# Designing a nanobody against a Timema galactose-binding domain

The target is a beta-galactosidase galactose-binding domain-containing protein from Timema, possibly a single domain of it: MYRVTVDVSSPHDTFLDMSSWGKGNVFVNGFNVGRYFPAAGPAKTLYIPAPLLNAGTNEILVFELFTPASQLVFRETPILG

Starting nanobody, numbered sequentially along the chain: QVQLVESGGGLVQAGGSLRLSCAVSGRSFSNYGMGWFRQAPGKEREFVAGISSNGRMTYVADSAKGRFTISRDNAKNSVYLQMDSLKPEDTALYYCAAVESGEYTLNFREGSYSYWGQGTQVTVSS

Structure prediction before any mutation:
Amino acid sequence: MYRVTVDVSSPHDTFLDMSSWGKGNVFVNGFNVGRYFPAAGPAKTLYIPAPLLNAGTNEILVFELFTPASQLVFRETPILG
Amino acid sequence: QVQLVESGGGLVQAGGSLRLSCAVSGRSFSNYGMGWFRQAPGKEREFVAGISSNGRMTYVADSAKGRFTISRDNAKNSVYLQMDSLKPEDTALYYCAAVESGEYTLNFREGSYSYWGQGTQVTVSS
Repeated sequence: MYRVTVDVSSPHDTFLDMSSWGKGNVFVNGFNVGRYFPAAGPAKTLYIPAPLLNAGTNEILVFELFTPASQLVFRETPILG
Repeated sequence: QVQLVESGGGLVQAGGSLRLSCAVSGRSFSNYGMGWFRQAPGKEREFVAGISSNGRMTYVADSAKGRFTISRDNAKNSVYLQMDSLKPEDTALYYCAAVESGEYTLNFREGSYSYWGQGTQVTVSS
């Protein structure tokens, strides 16, 4: 399990790039934002609506079942593939 | 083309605190994600903490969670590791490392980092 702290000045809709991750779930501030399995489908990102983010400190939990990626990346647009 | 120099290591008693600094020379420090690694004698180098280039994403390894805090000051081209509640098992050579990356990118693995310092020794006595 990876616990990452993210400081956000002005919350915006964003996407978490899971394209290099195996399979698992992501939680934002305790809310399950979804399951990722990039090998199984075209969508490679998880959508995080702005209302799930705090102005200030946020916690991202990545619960990986297979092979964790070398990095965690936020993006402004989805990656489809 | 980027050089990193760690400082702030030393000998401290268990329960004490140290603040490590890493001065980064070269252009475009604000484009670099930064990490702290450590290596005890006879052990593999391990990731301790990471910070994104904009300073807004951080990670601290579970072994140091609640005790270590990573921060950066882009005006001073420096990254810091505040180490509190030190334990003898924290004894190691601590390395600062850098990788050019996007603003909201956090790198977890040694192999992702392109530039390395020489290390600063931290010794925690019981």

All structures and outcomes here are computed predictions, and none is a laboratory measurement.

Round 1. The predicted consequence of Asn107→Leu/Phe108→Met is greatly weakened binding. In the starting design, our template, CDR3's Phe108 nestles among target Tyr2, Val4, Trp21, Ser70, Gln71 and Leu72, while Asn107 only grazes the target. The variant cannot be placed reliably, and neither mutation can be blamed individually.

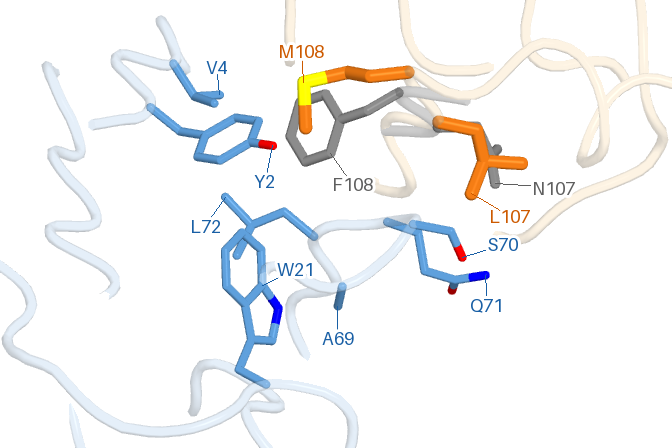
Phe108→Met/Asn107→Leu on the template's pose near target Tyr2 and Trp21, with old side chains gray, new ones orange and target residues blue. The close-ups each come from a single predicted structure, whose polar contacts are dashed; the text counts only contacts that most of the models share.

Round 2. Benchmarked against the template, Arg56→Lys/Met57→Val/Phe108→Gly ranks far lower for predicted binding. In CDR2, Arg56 forms a salt bridge with target Asp7, and Met57 rests on target Val6, Leu72 and Phe74. Lysine keeps the charge, but valine and glycine remove nonpolar bulk, which may explain why no dependable pose emerges.

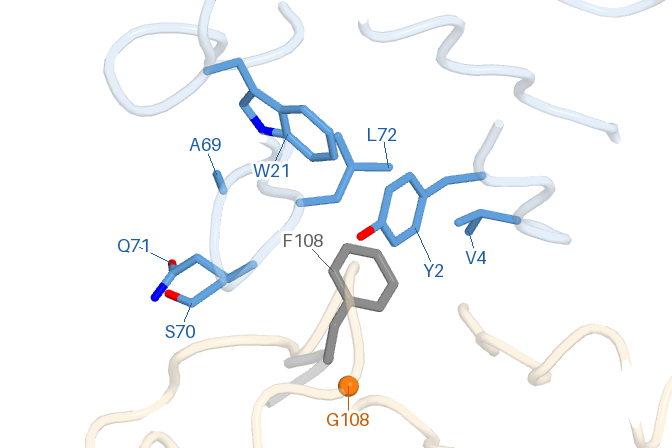
Phe108→Gly on the template's pose, beside target Tyr2, Val4 and Trp21.

Round 3. Set against the template, Tyr104→Asn/Phe108→Met/Ser112→Gly shows inferior predicted binding. Asn104 keeps tyrosine's contacts with target Phe74, and Gly112 remains peripheral. Met108 retains target Val4 and Leu72 but loses Tyr2, Trp21 and the backbone hydrogen bond to Ser70, a plausible cost. The pose also shifts.

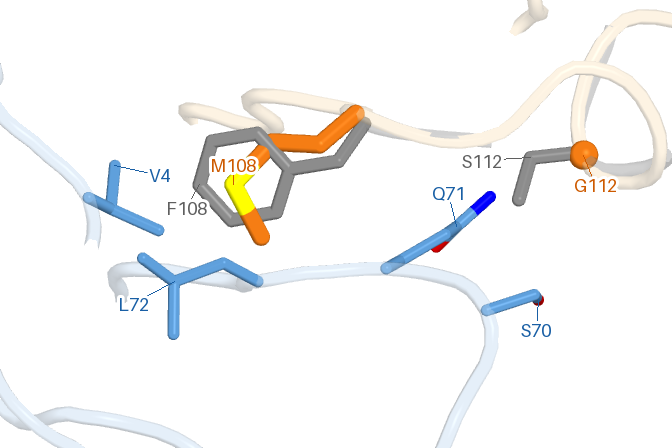
Phe108→Met/Ser112→Gly near target Val4, Ser70 and Leu72, with the old binder laid onto the new pose.

Round 4. The Tyr59→Phe/Thr105→Asp pair sharply reduces predicted affinity and leaves the pose uncertain. Tyr59 normally lies against target Arg3 and Val4, and Thr105 against target Gln71 and Val73. A charge beside that valine may be unfavorable, though the lost tyrosine hydroxyl could also matter.

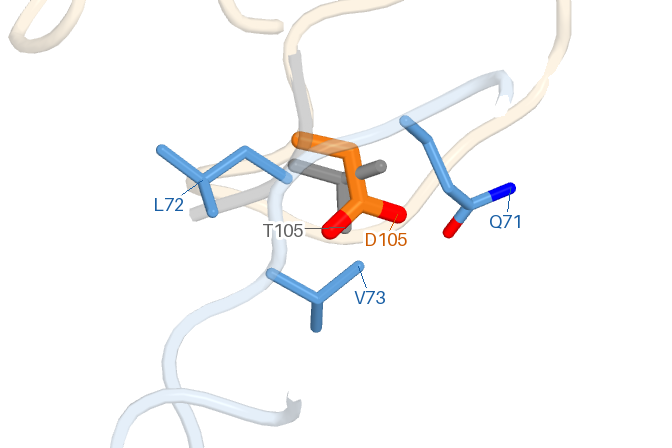
Thr105→Asp on the template's pose, beside target Gln71 and Val73.

Round 5. Here we model Thr105→Ile, and it appears to impair binding. Isoleucine is branched like threonine but larger and nonpolar, so it may fit less well against target Gln71 and Val73. Without a trustworthy pose, this remains a guess.

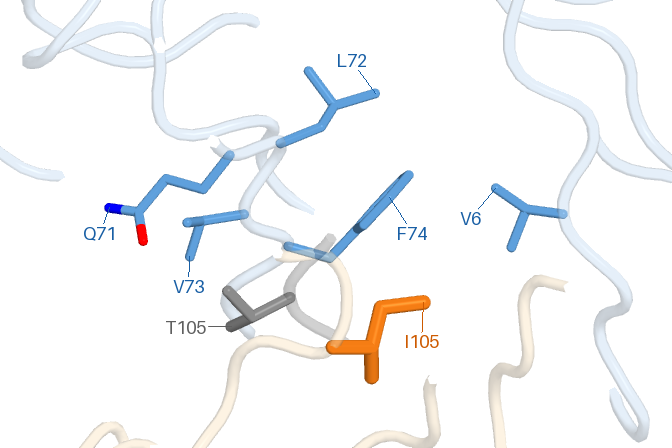
Thr105→Ile with the target strand from Gln71 to Phe74.

Round 6. The predicted consequence of Arg56→Asn is weakened binding. The short, neutral side chain gives up the salt bridge to target Asp7 and hydrogen-bonds to Ser9 instead. CDR2 slides along the target strand, with binder Thr58 changing its backbone partner from Thr5 to Asp7. Arginine seems preferable, though the rearrangement obscures why.

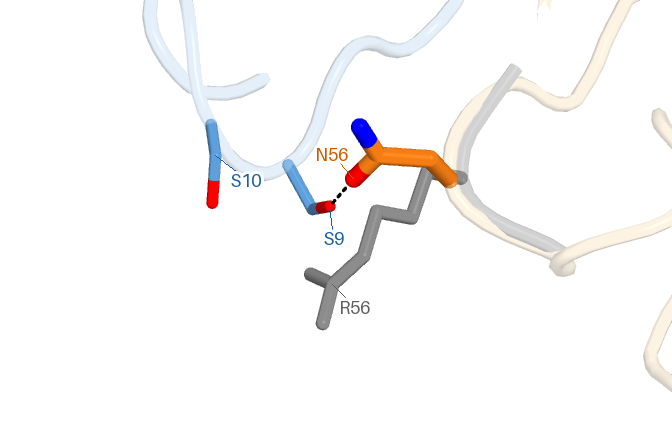
Arg56→Asn near target Ser9 and Ser10, with the old binder laid onto the new pose.

Round 7. Compared with the template, Arg56→His/Leu106→Phe/Phe108→Trp ranks far lower for predicted binding. Leu106 ordinarily touches target Val4 and pairs its backbone with target Leu72. Enlarging both 106 and 108 may crowd this region while histidine weakens the attraction to target Asp7, but no reliable pose is available to check.

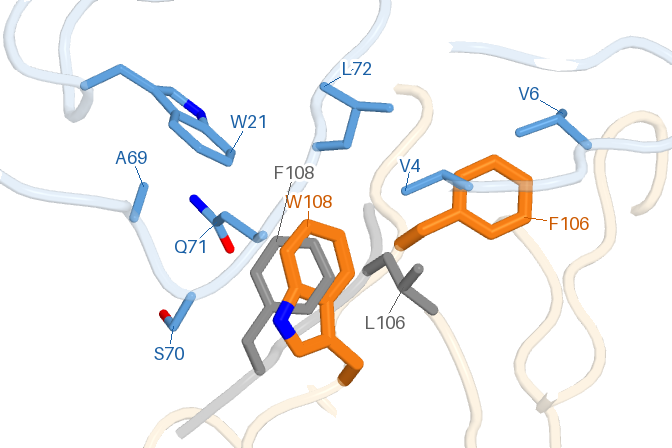
Phe108→Trp/Leu106→Phe near target Val4, Trp21 and Leu72.

Round 8. Set against the template, Leu106→Phe/Phe108→Gln/Ser112→Ala shows far inferior predicted binding, with no settled pose. Ser112 only brushes target Ser70, so suspicion falls on the bulkier ring near target Val4 and the polar amide facing the largely nonpolar patch around target Trp21.

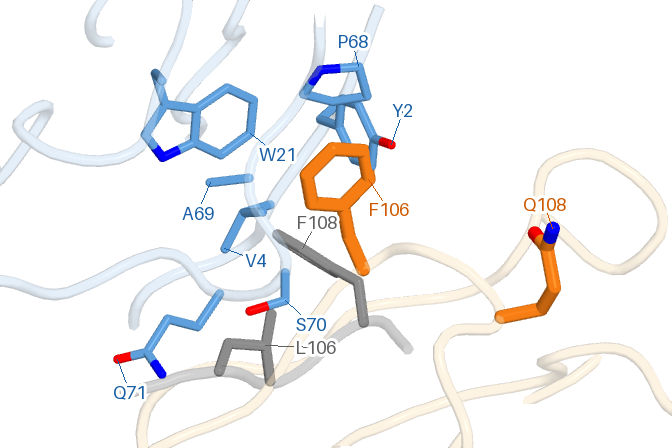
Phe108→Gln/Leu106→Phe on the template's pose, near target Tyr2, Val4 and Trp21.

Round 9. The Thr105→Val/Phe108→Leu pair reduces predicted affinity. Val105 preserves threonine's contacts. Leu108 keeps target Trp21, Gln71 and the backbone bond to Ser70 but loses Tyr2, Val4 and Leu72, and binder Met57 also leaves Leu72. Thinner packing may contribute, but this round cannot separate the mutations.

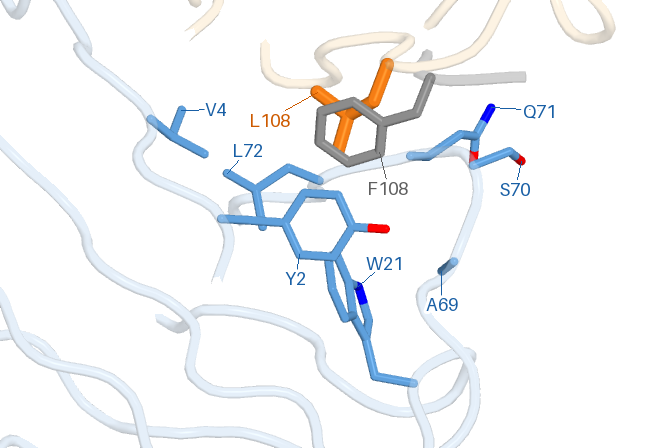
Phe108→Leu beside target Trp21, Gln71 and Leu72.

Round 10. We model Arg56→Phe/Tyr104→Leu/Asn107→Tyr, and it appears to impair binding severely. Phenylalanine cannot form a salt bridge with target Asp7, leucine replaces the ring against target Phe74, and tyrosine adds bulk near target Ser70 and Gln71. With the pose unresolved, the cause stays open.

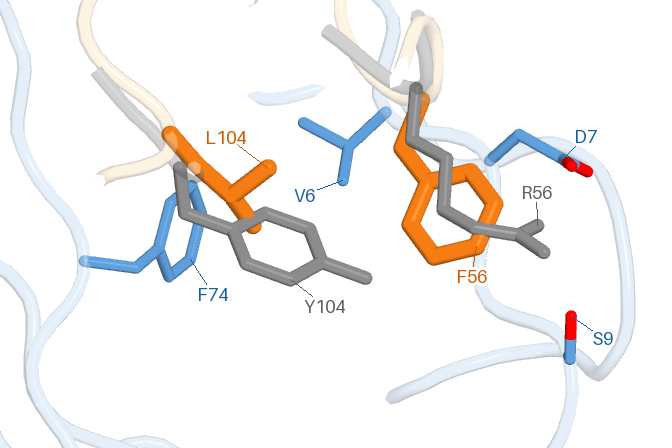
Arg56→Phe/Tyr104→Leu on the template's pose, near target Asp7 and Phe74.

Round 11. The predicted consequence of Arg56→Gln/Met57→Val is greatly weakened binding, again without a credible pose. Glutamine removes the charge facing target Asp7, and valine may be too short to span target Val6, Leu72 and Phe74. Round 2 shares Val57, which makes it suspect without proving the case.

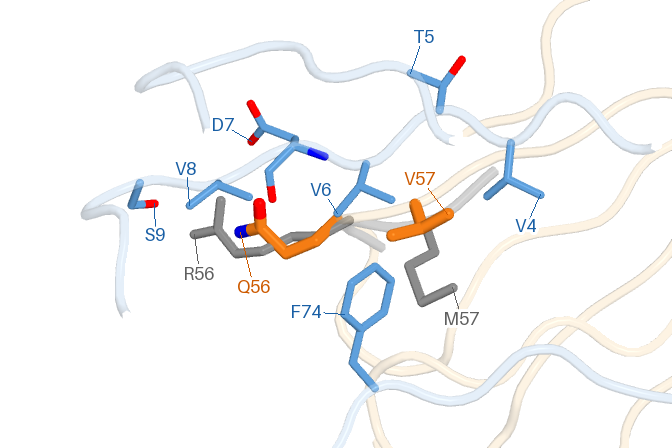
Arg56→Gln/Met57→Val on the template's pose, near target Val6, Asp7 and Phe74.

Round 12. Benchmarked against the template, Phe108→Leu alone ranks higher for predicted binding and becomes the new template. Leucine touches fewer residues than phenylalanine but holds target Tyr2, Trp21 and the backbone bond to Ser70, while binder Asn107 gains a hydrogen bond to target Gln71. A compact hydrophobic side chain may let the loop settle better. Round 9 differs only by Val105, which therefore seems costly in that setting.

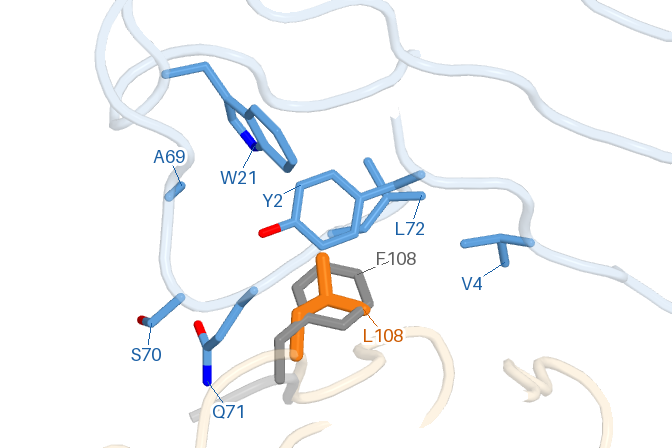
Phe108→Leu beside target Tyr2, Trp21 and Ser70.

Round 13. Set against this template, Arg56→Trp/Tyr104→Met/Ser112→Tyr shows far inferior predicted binding. Trp56 abandons target Asp7 for Val8, Ser9, His12 and Leu53, Met104 reaches target His12 and Glu76, and Tyr112 finds no lasting partner. The pose shifts, and binder Leu106 loses target Val4. New contacts evidently need not compensate for those displaced.

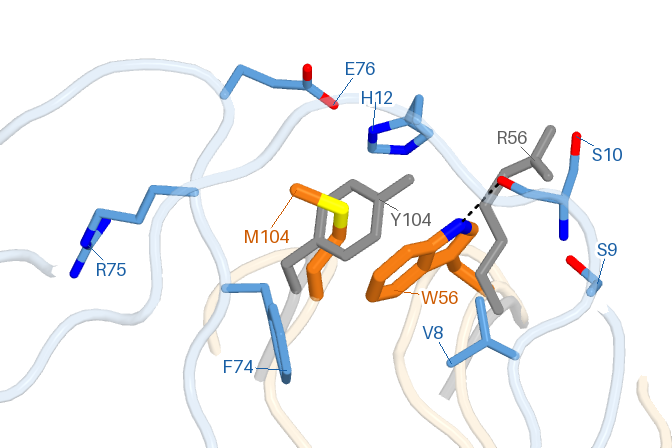
Arg56→Trp/Tyr104→Met near target His12, Phe74 and Glu76, with the old binder laid onto the new pose.

Round 14. The Tyr104→Leu/Leu106→Ile pair enhances predicted affinity and is carried forward. In the template, Tyr104 offers only a backbone bond to target Phe74; leucine keeps it and adds nonpolar contact with Val6 and Phe74. Ile106, whose branched shape suits a strand, preserves the contacts with target Val4 and Leu72. The pose shifts: binder Met57 gains target Val8, and Arg56 trades target Asp7 for Ser9 and His12. That salt bridge is thus dispensable here, and credit belongs to the pair.

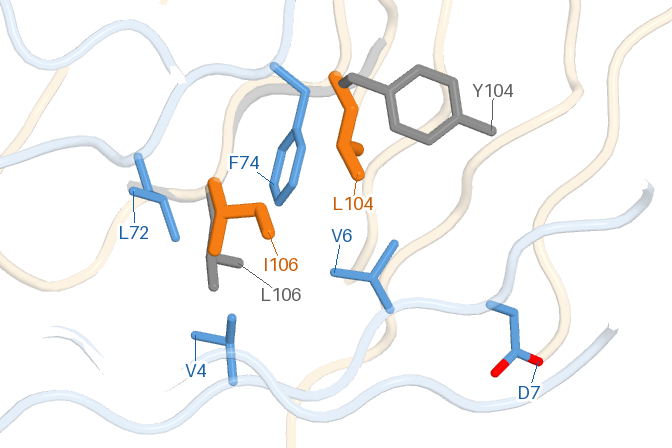
Leu106→Ile/Tyr104→Leu near target Val4, Val6, Leu72 and Phe74.

Round 15. We model Thr105→Val/Arg109→Gly, and it appears to impair binding. Val105 keeps the same neighbors. Gly109 retains the backbone bond to target Ser70 but loses arginine's packing against Tyr2 and Ser70 and its hydrogen bond to the Pro68 backbone. Binder Asn107 also releases target Gln71. Glycine may loosen the loop, although valine could share the blame.

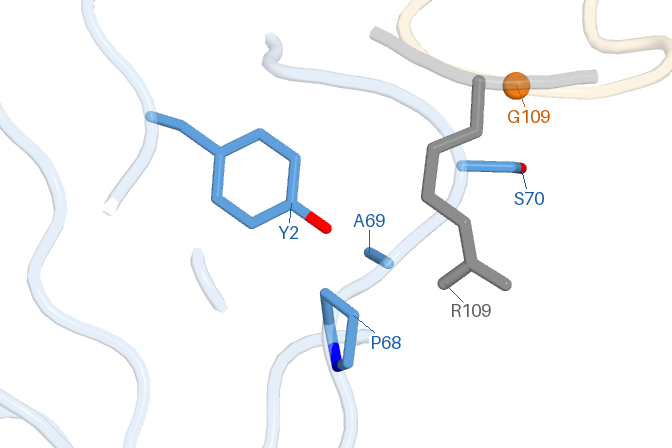
Arg109→Gly beside target Tyr2, Pro68 and Ser70.

Round 16. The predicted consequence of Glu103→Ala/Asn107→Pro is roughly preserved binding, so the template stays. Ala103 removes a negative charge near target Glu76 but gives up contact with that residue and Phe74, keeping Arg75. Pro107 forfeits the hydrogen bond to target Gln71. Reduced repulsion and some new packing by binder Ile106 and Leu108 may offset these losses.

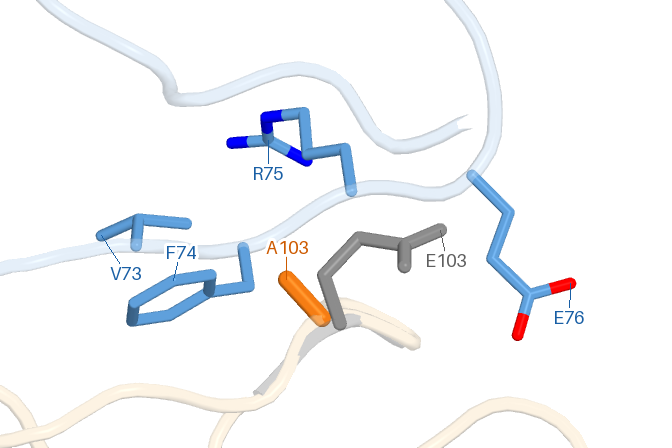
Glu103→Ala beside target Phe74, Arg75 and Glu76.

Round 17. Benchmarked against the template, Ser53→Arg/Gly102→Ala/Thr105→Val ranks higher for predicted binding and is adopted. Where Ser53 had no lasting contact, arginine forms a salt bridge with target Glu76. Ala102 now brushes target Val73, Phe74 and Arg75, Val105 keeps threonine's partners, and Leu104 loses target Val6. The salt bridge is a plausible source of the gain, especially given valine's earlier showing, but no variant isolates it.

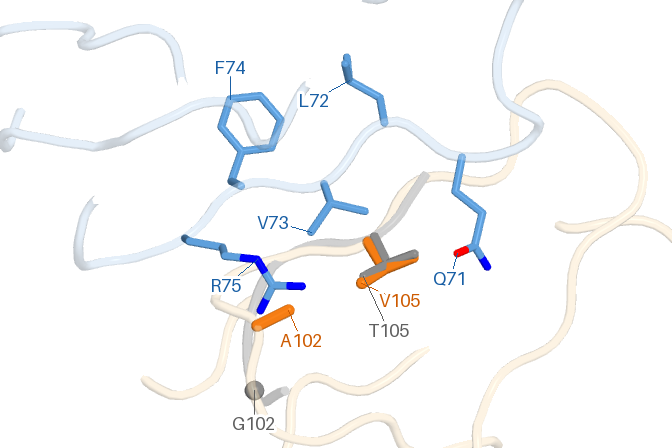
Thr105→Val/Gly102→Ala along the target strand from Gln71 to Arg75.

The best design overall combines Ser53→Arg/Gly102→Ala/Tyr104→Leu/Thr105→Val/Leu106→Ile/Phe108→Leu. It has a confidently modeled interface and far better predicted binding than the start.

Final sequence: QVQLVESGGGLVQAGGSLRLSCAVSGRSFSNYGMGWFRQAPGKEREFVAGISRNGRMTYVADSAKGRFTISRDNAKNSVYLQMDSLKPEDTALYYCAAVESAELVINLREGSYSYWGQGTQVTVSS

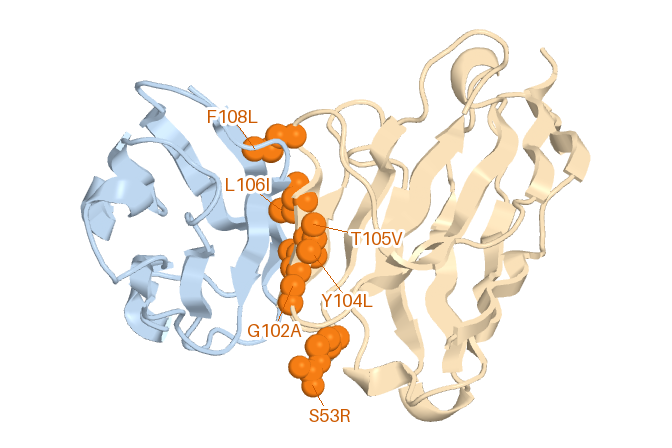
The final complex, with the target pale blue, the binder pale orange and side chains that differ from the start as orange spheres.

What does this target want? The predictions favor backbone pairing along two stretches: CDR3 with target Ser70, Leu72 and Phe74, and CDR2 with target Asp7 and Ser9. Around these bonds they favor medium-sized hydrophobic side chains: Leu108 against target Tyr2 and Trp21, Ile106 against Val4, Leu104 against Phe74, and Met57 across Val6, Val8 and Phe74. Leu108 is the only gain established by a single mutation. Position 105 suits a small branched residue, threonine or, depending on context, valine. At the edges, the favored design has arginine at 53, opposite target Glu76, and at 56 and 109, while 103 and 107 tolerate joint replacement.

The predictions disfavor Asn56 and Ile105, each tested alone. Judging only from combined mutations, they also caution against other replacements of Arg56, valine at 57, aspartate at 105, phenylalanine at 106, glycine at 109, and glycine, glutamine, methionine or tryptophan at 108.